# Interface substitutions in a nanobody designed against the HUA2-LIKE 2 CID domain

The starting design was a 122-residue nanobody that laid all three CDR loops against a mostly helical face of the CID domain of *Arabidopsis thaliana* HUA2-LIKE 2. All structures and binding outcomes were computed, and none came from measurement.

Target: DVQSTRESYEDALCSLVRTKESIGRATCLAMDLMKFGVSAKAMEILAHTLESESNLKRRVDLFFLVDSIAQCSKGLKGDTGCVYLSAIQVILPRLLAAAVPAGATTQENRKQCLKVLKLWLERRILPESIVRHHIRELDSHS

Starting design: EVQLVESGGGVVQPGRSLRLSCAASGFDISVYIMHWVRQAPGKGLEWIGNIISPSFINYNPSLKSLVTISRDDSTNTLYLQMNSLRAEDTAIYYCARQELRLAFDPSPKIYWGKGTLVTVSS

Predicted complex (target, then binder):
């Protein structure tokens, strides 16, 4: 049901690590939450988790989950594929600010998030102008 | 080592039902996108459907009324149930594990099973 799926999703975010299996599990749960009609809540939970994370490395891992959800959604047919992509587009400034916080020690976070955004340009995940805007924003802080 | 082994194929009469299995080893089937695909003699590959998550199963619209995809996480096995089989369903049936092209792992692979032959014949 939706409640147990949300709880599993929150647990998966809490224990997320940079492996195909960990990110894959969280992505599968996110897709179930979309089918239950609560994709906006799923993205809010992810954004909040990312904002609350104190470990810089884990912030990158959580942004890689955003990448996984986006890539999975791009492969879907019809309006279903737009649900998470539209949500991500709207909150992308918030996600990036959290993934790459201000400070001298965030160069690795910046590098990894740029890698994601450049892949999104290549794969046409979001509109080109939007992705290029965010790439410029990240580059301007280096 | 990632392996996918299909089974359950054989000769079956028109109108009958058949369940194919895909036993996965070397990975957890529940966290990857899994597909069923078939290839009829002299034809290209035809996508049957996939399972992304327990609540998110997608089918080729032309086959939707005839097939059901499911999986058993405790046995790491994917299933394809086929009903009301017709001669045109004769094909080699494959399961496949899809990898997404992700920024942290940019070299995705598709892992295919060896296939199981289904022949629908009187």
């Amino acid at each position: 049901d939706v409640q147990s799926t949300r709880e599993s999703y929150e647990d998966a975010l809490c224990s997320l690590v940079r492996t195909k299996e960990s990110i894959g599990r969280a992505t599968c749960l996110a897709m179930d939450l979309m089918k239950f009609g609560v994709s906006a809540k799923a993205m809010e939970i992810l954004a909040h988790t990312l904002e609350s994370e104190s470990n810089l490395k884990r912030r990158v891992d959580l942004f890689f989950l955003v990448d996984s959800i986006a890539q999975c959604s791009k492969g879907l047919k019809g309006d279903t594929g737009c649900v998470y992509l539209s949500a991500i587009q709207v909150i992308l400034p918030r996600l990036l600010a959290a993934a790459v916080p201000a400070g001298a020690t965030t160069q690795e976070n910046r590098k990894q998030c740029l890698k994601v955004l450049k892949l999104w340009l290549e794969r046409r995940i979001l509109p080109e102008s939007i992705v290029r805007h965010h790439i410029r924003e990240l580059d301007s802080h280096s | 080592e990632v392996q996918l082994v299909e089974s359950g194929g054989g000769v079956v009469q028109p109108g009958r039902s058949l369940r194919l299995s895909c036993a996965a080893s070397g990975f957890d089937i529940s966290v990857y996108i899994m597909h069923w695909v078939r290839q009829a003699p002299g034809k290209g590959l035809e996508w049957i459907g996939n399972i992304i998550s327990p609540s998110f199963i997608n089918y080729n619209p032309s086959l939707k009324s005839l097939v059901t995809i499911s999986r058993d996480d405790s046995t790491n096995t994917l299933y394809l149930q086929m009903n009301s089989l017709r001669a045109e369903d004769t094909a080699i049936y494959y399961c496949a594990r899809q990898e997404l092209r992700l920024a942290f792992d940019p070299s995705p692979k598709i892992y295919w099973g060896k296939g199981t032959l289904v022949t629908v014949s009187s």

Residues are numbered sequentially along each chain, and all substitutions are in the binder. CDR1 lay against target Glu21 and Arg25, while CDR2 covered the helix bearing target Met31, Asp32 and Lys35. CDR3 reached target Phe64 and its neighbours, and its Glu99 and Asp105 formed salt bridges with target Lys20.

## 1. Pro54Glu + Phe56Asp

Pro54 grazed target Asp32, and Phe56 rested on target Met31, Met34, Lys35 and Leu76. The mutant was predicted to be severely compromised relative to the start. It could not be placed confidently, possibly because carboxylates suited neither the acidic neighbour nor the largely nonpolar patch.

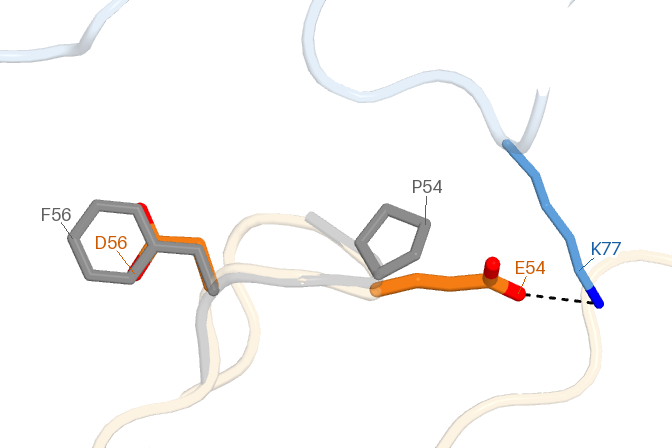
Pro54Glu + Phe56Asp near target Lys77, with the old binder overlaid on the new pose (old side chains gray, new orange, target residues blue). The close-ups each come from a single predicted structure, whose polar contacts are dashed; only those that persist from model to model count as bonds in the text.

## 2. Ser55Leu

Ser55 made backbone and side-chain hydrogen bonds to target Asp32. The mutant was expected to bind more avidly than the start and became the best design so far. Leucine kept the backbone bond and nestled against target Asp32, Lys35 and Phe36, probably burying more nonpolar surface.

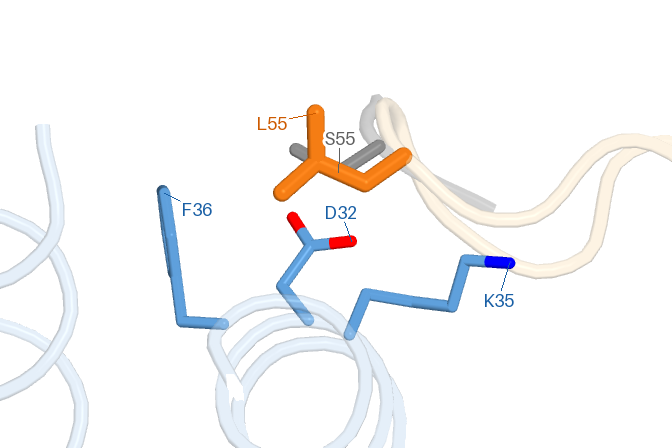
Ser55Leu with target Asp32, Lys35 and Phe36.

## 3. Leu102Val

Leu102 lay against target Ser68 and Gln71. With valine there, predicted binding suffered greatly. The side chain met target Phe64 instead, and binder Ile52 left target Met31, suggesting a shift that spread beyond CDR3.

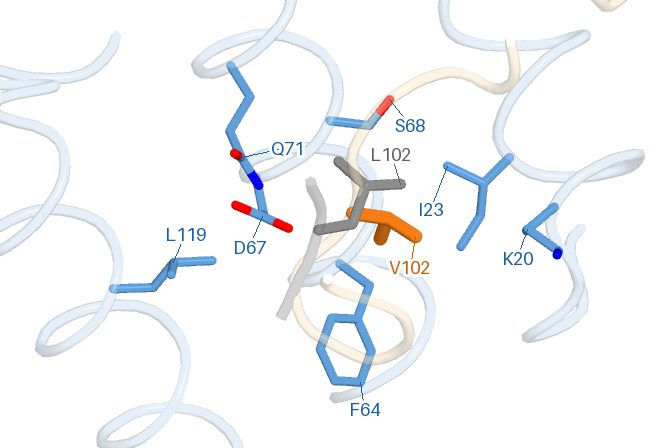
Leu102Val with target Phe64, Ser68 and Gln71.

## 4. Val31Ala + Leu55Thr + Phe56Val + Leu100Phe

Val31 touched target Glu21 and Arg25, Leu55 and Phe56 covered the patch around target Lys35, and Leu100 met target Cys72. The mutant was predicted to grip about as firmly as the best design so far and was not retained. Ala31 and Thr55 kept their partners, Val56 reached only target Met31 and Lys35, and Phe100 added target Gly24, Thr27 and Cys28. Gains and losses may have cancelled.

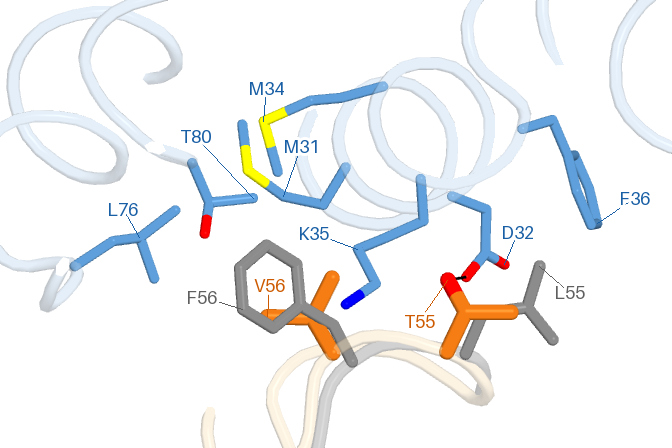
Leu55Thr + Phe56Val with target Met31, Asp32, Lys35 and Phe36.

## 5. Asp28Thr + Leu102Val

Asp28 had a backbone hydrogen bond with target Glu21, and Leu102 touched target Ser68 and Gln71. The computed verdict was strongly detrimental. Thr28 hydrogen-bonded to target Glu21 but evidently did not compensate for Val102, which again moved to target Phe64.

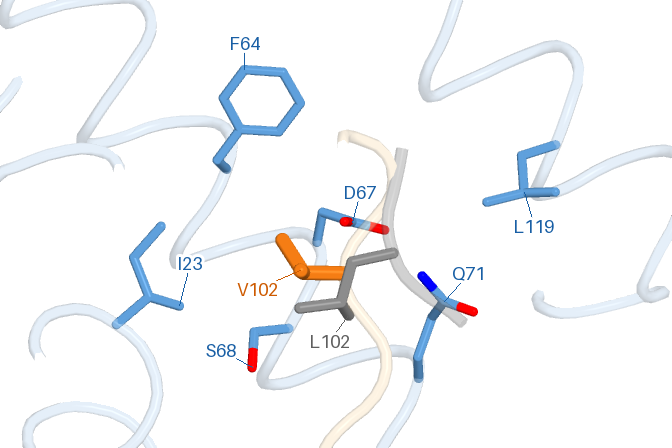
Leu102Val with target Ile23, Phe64, Ser68 and Gln71.

## 6. Arg101Pro

Arg101 formed a salt bridge with target Glu122, bonded through its backbone to Gln71, touched Leu119 and lay near the like-charged Arg123. The mutant behaved in the model as a badly compromised binder. Proline merely leaned on target Gln71, so the polar contacts were apparently lost without replacement.

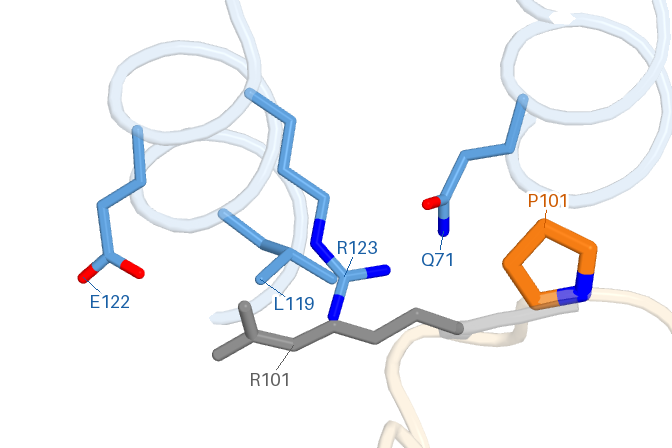
Arg101Pro with target Gln71, Leu119, Glu122 and Arg123.

## 7. Leu55Thr

Leu55 sat against target Asp32, Lys35 and Phe36. The mutant was expected to bind far less avidly than the best design so far. Threonine made only a backbone hydrogen bond to target Lys35. Lost packing was the likely cause, although Thr55 had retained that packing in mutant 4.

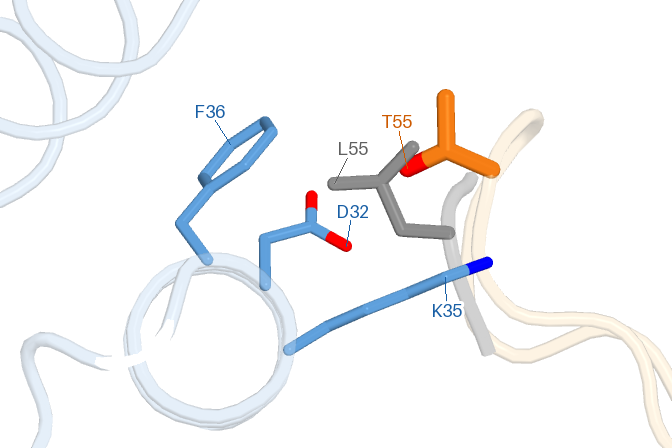
Leu55Thr with target Asp32, Lys35 and Phe36.

## 8. Arg101Pro + Leu102Val

Arg101 engaged target Gln71, Leu119 and Glu122, while Leu102 touched target Ser68 and Gln71. Predicted binding suffered only slightly, much less than with either substitution alone. Pro101 gained a backbone hydrogen bond to target Ser68 and met Gln71 and Cys72, while Val102 reached target Ile23, Phe64 and Ser68. Together they seemed to let the loop settle differently.

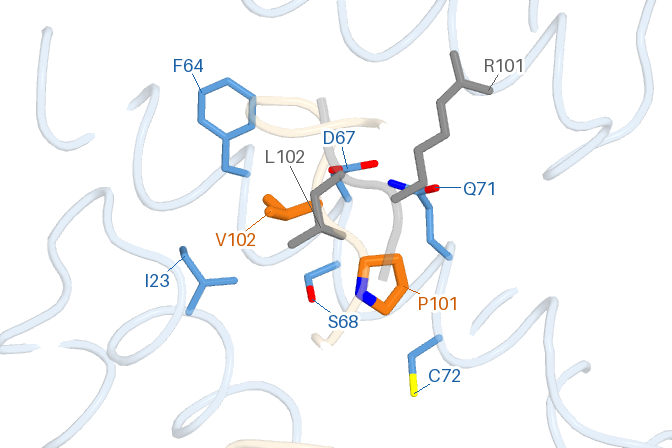
Arg101Pro + Leu102Val with target Ile23, Phe64, Ser68 and Gln71, the old binder overlaid on the new pose.

## 9. Asp28Thr + Leu100Phe + Arg101Pro + Leu102Val

Asp28 bonded to target Glu21, Leu100 touched only target Cys72, and Arg101 and Leu102 both engaged target Gln71 and nearby residues. The mutant was predicted to grip more firmly than the best design so far, and all four substitutions were carried forward.

Phe100 spread across target Gly24, Thr27, Cys28 and Cys72, Pro101 bonded to target Ser68, and Val102 met target Ile23 and Phe64. Thr28 made little contact. Comparison with mutant 8 suggested that the ring helped by filling space over small target residues, although its effect was not separated from that of Thr28.

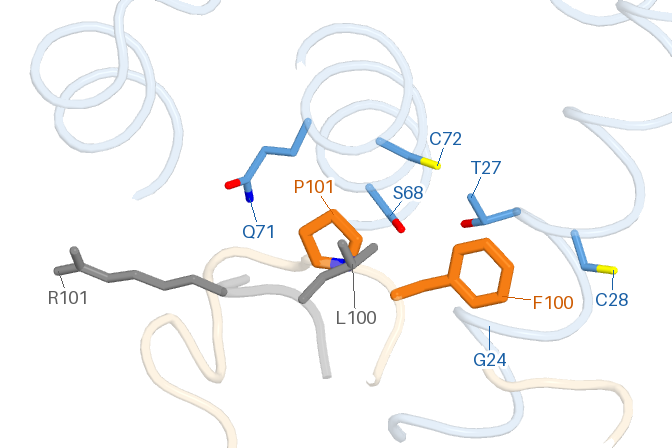
Leu100Phe + Arg101Pro with target Gly24, Thr27, Cys28, Ser68 and Cys72, the old binder overlaid on the new pose.

## 10. Phe56Val + Glu99Asp

Phe56 now touched target Met34, Lys35, Leu76 and Thr80, and Glu99 paired with target Lys20. The computed verdict was slightly beneficial, and both substitutions were kept. Val56 settled on target Met31 and Lys35, and Asp99 preserved the salt bridge. Shorter side chains may have fitted more easily, but neither could be credited alone.

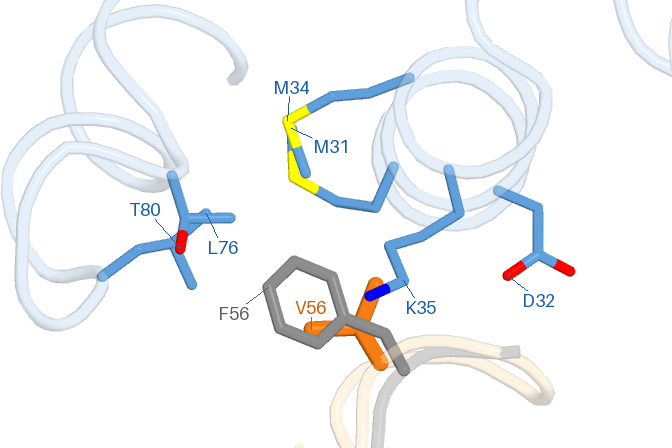
Phe56Val with target Met31, Met34, Lys35 and Leu76.

## 11. Leu55Thr + Val102Pro

Leu55 contacted target Asp32, Lys35 and Phe36, and Val102 contacted target Ile23 and Phe64. The mutant was modelled as a severely compromised binder. Thr55 kept its partners, but Pro102 only brushed target Asp67 and Gln71, and the backbone bond of Pro101 moved from target Ser68 to Gln71. Consecutive prolines may have distorted the loop.

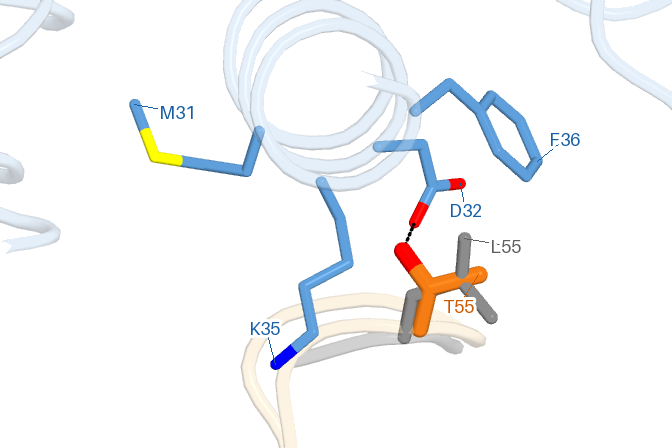
Leu55Thr with target Met31, Asp32, Lys35 and Phe36.

## 12. Thr28Tyr + Leu55Asp + Pro101Ser + Ala103Tyr

Thr28 skimmed target Glu21, while Leu55, Pro101 and Ala103 made backbone bonds to target Asp32, Ser68 and Asp67, respectively. The mutant was expected to bind far less avidly than the best design so far. Tyr28 found no stable partner, Asp55 lay near target Asp32, and Ser101 bonded to target Gln71 and Arg123. Tyr103 stayed on target Phe64 as binder Val102 left it. Charge repulsion and crowding were both plausible causes.

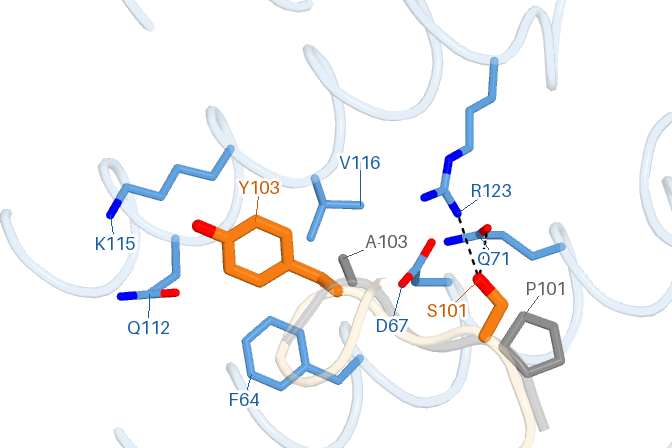
Pro101Ser + Ala103Tyr with target Phe64, Asp67, Gln71 and Arg123.

## 13. Ser30Glu

Ser30 made only glancing contact with target Cys28. Predicted binding was essentially unaffected, and the substitution was not kept. Glu30 formed a salt bridge with target Arg25, perhaps too exposed to water to bring a net gain.

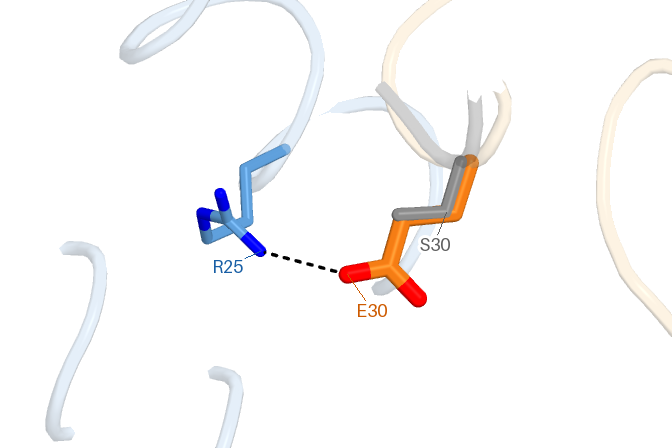
Ser30Glu with target Arg25.

## 14. Ser53Leu + Pro106Asp

Ser53 touched target Cys28 and hydrogen-bonded to Asp32, while Pro106 touched target Leu119 and made a backbone bond with Arg123. The mutant was predicted to grip far less firmly. Leu53 traded its hydrogen bond for contact with target Met31, and Asp106 turned to a salt bridge with target Lys115. CDR1 also lost contacts with target Glu21, suggesting wider displacement.

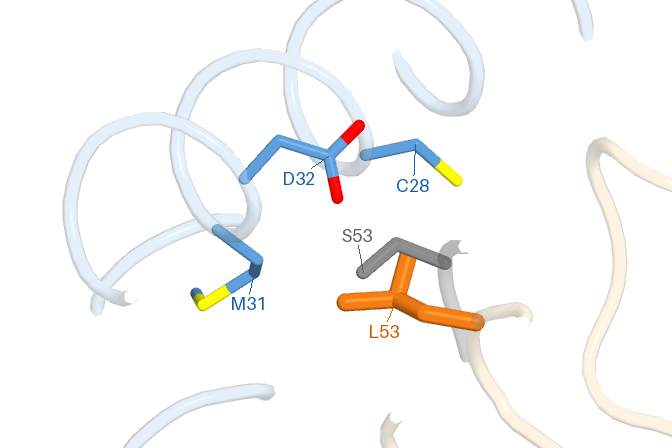
Ser53Leu with target Cys28, Met31 and Asp32.

## 15. Pro101Phe

Pro101 bonded to target Ser68 and rested on Gln71 and Cys72. The computed verdict was slightly detrimental. Phenylalanine kept the bond and contacted target Asp67, Gln71 and Leu119. Its bulk probably unsettled its neighbours, since Val102 lost target Phe64 and Ala103 lost its bond to target Asp67.

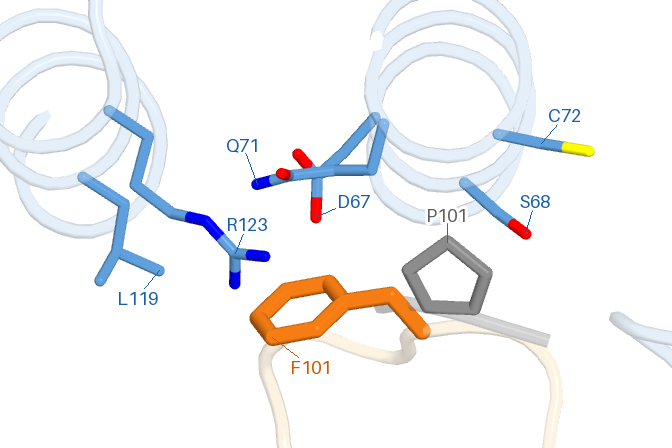
Pro101Phe with target Asp67, Ser68, Gln71 and Leu119.

## 16. Phe27Asn + Val31Asp + Pro54His + Asp99Val

Phe27 grazed target Glu21, Val31 touched target Glu21 and Arg25, Pro54 met target Asp32, and Asp99 paired with target Lys20. The mutant behaved in the model as a compromised binder. Asn27 remained peripheral, and His54 made a backbone bond to target Asp32. Weakened packing at Asp31 and the missing salt bridge at Val99 were likely contributors.

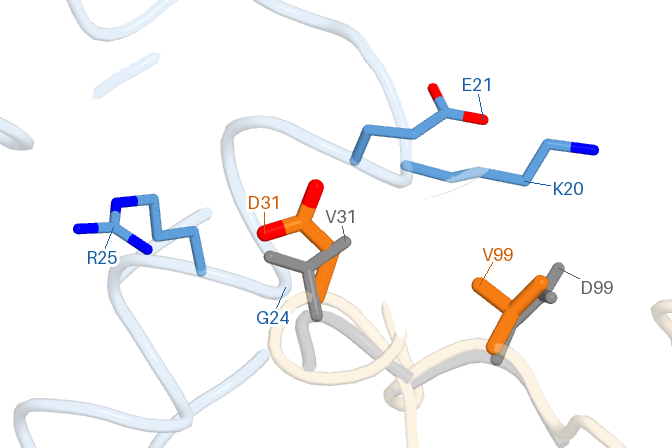
Val31Asp + Asp99Val with target Lys20, Glu21 and Arg25.

## 17. Tyr32Ser + Leu55Ser + Val56Phe + Val102Leu

Tyr32 hydrogen-bonded to target Glu21, Leu55 and Val56 both touched target Lys35, and Val102 met target Ile23 and Phe64. The mutant was expected to bind far less avidly than the best design so far. Ser32 disengaged, Ser55 lost target Lys35, and Leu102 exchanged target Phe64 for Lys20. The broader contact of Phe56 apparently could not offset these losses.

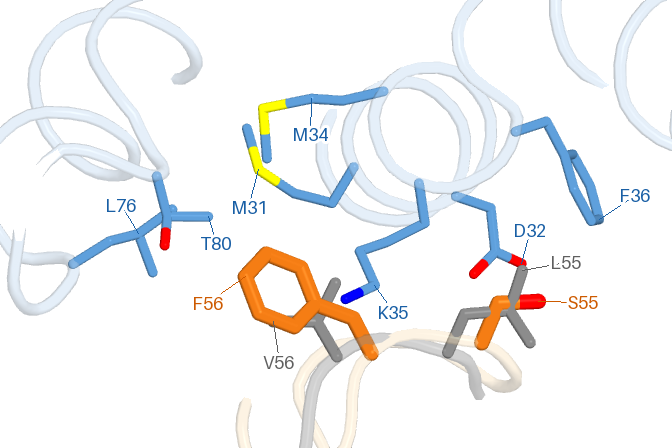
Leu55Ser + Val56Phe with target Met31, Asp32, Lys35 and Phe36.

## 18. Tyr32Ser + Phe100Tyr + Ala103Leu + Pro106Gly

Tyr32 engaged target Glu21, Phe100 the patch around target Thr27, Ala103 target Phe64 and Val116, and Pro106 target Leu119 and Arg123. The mutant was predicted to grip far less firmly. Tyr100 kept the ring's contacts, and Leu103 met target Phe64, Lys115 and Leu119. Ser32 and Gly106 largely disengaged, which probably contributed to the loss.

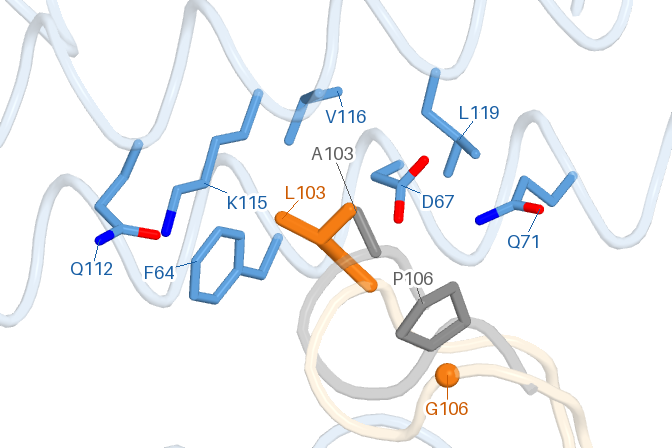
Ala103Leu + Pro106Gly with target Phe64, Lys115, Val116 and Leu119.

## 19. Pro101Asn

Pro101 contacted target Ser68, Gln71 and Cys72. The computed verdict was inconsequential, and proline was retained. Asparagine touched only target Gln71, but gains elsewhere, including a backbone bond from binder Thr28 to target Glu21, may have compensated.

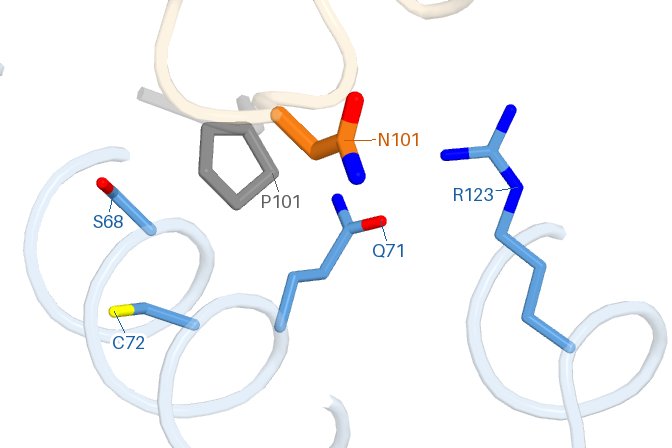
Pro101Asn with target Ser68, Gln71 and Cys72.

## The final design and what the target wants

The best design overall was mutant 10, carrying Asp28Thr + Ser55Leu + Phe56Val + Glu99Asp + Leu100Phe + Arg101Pro + Leu102Val. It was predicted to bind far better than the start, with a confidently modelled interface.

Final design: EVQLVESGGGVVQPGRSLRLSCAASGFTISVYIMHWVRQAPGKGLEWIGNIISPLVINYNPSLKSLVTISRDDSTNTLYLQMNSLRAEDTAIYYCARQDFPVAFDPSPKIYWGKGTLVTVSS

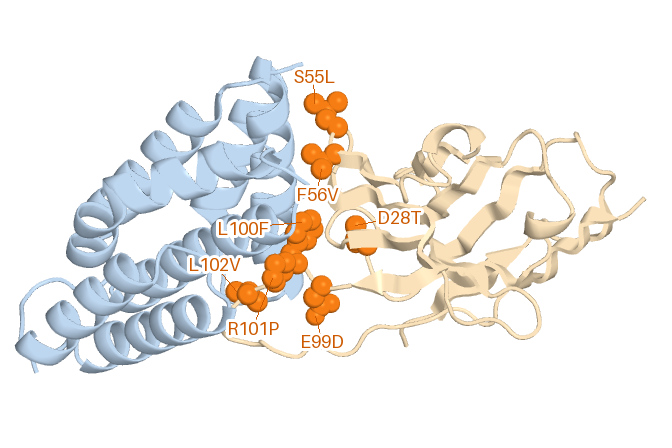
The final complex, with the target pale blue, the binder pale orange and side chains that differ from the start as orange spheres.

In CDR3, the predictions favored an aromatic ring at 100 over target Gly24, Thr27, Cys28 and Cys72, proline or asparagine at 101, and valine at 102 against target Ile23 and Phe64. These positions were best treated as a unit, since Pro101 and Val102 each did badly alone. The favored design also kept Ala103 and Phe104 on target Phe64, Pro106 on target Leu119, and acids at 99 and 105 beside target Lys20.

In CDR2, the predictions favored a small hydrogen-bonding residue at 53 for target Asp32, leucine at 55 against target Lys35 and Phe36, and a nonpolar residue at 56, where valine sufficed. In CDR1, they favored keeping Val31 and Tyr32 against target Glu21.

The changes to avoid, mostly seen only in combinations, were acids at binder positions 31 and 54 to 56, bulk at 53 or 103, proline at 102, and removal of Tyr32, Pro106 or the charge at 99.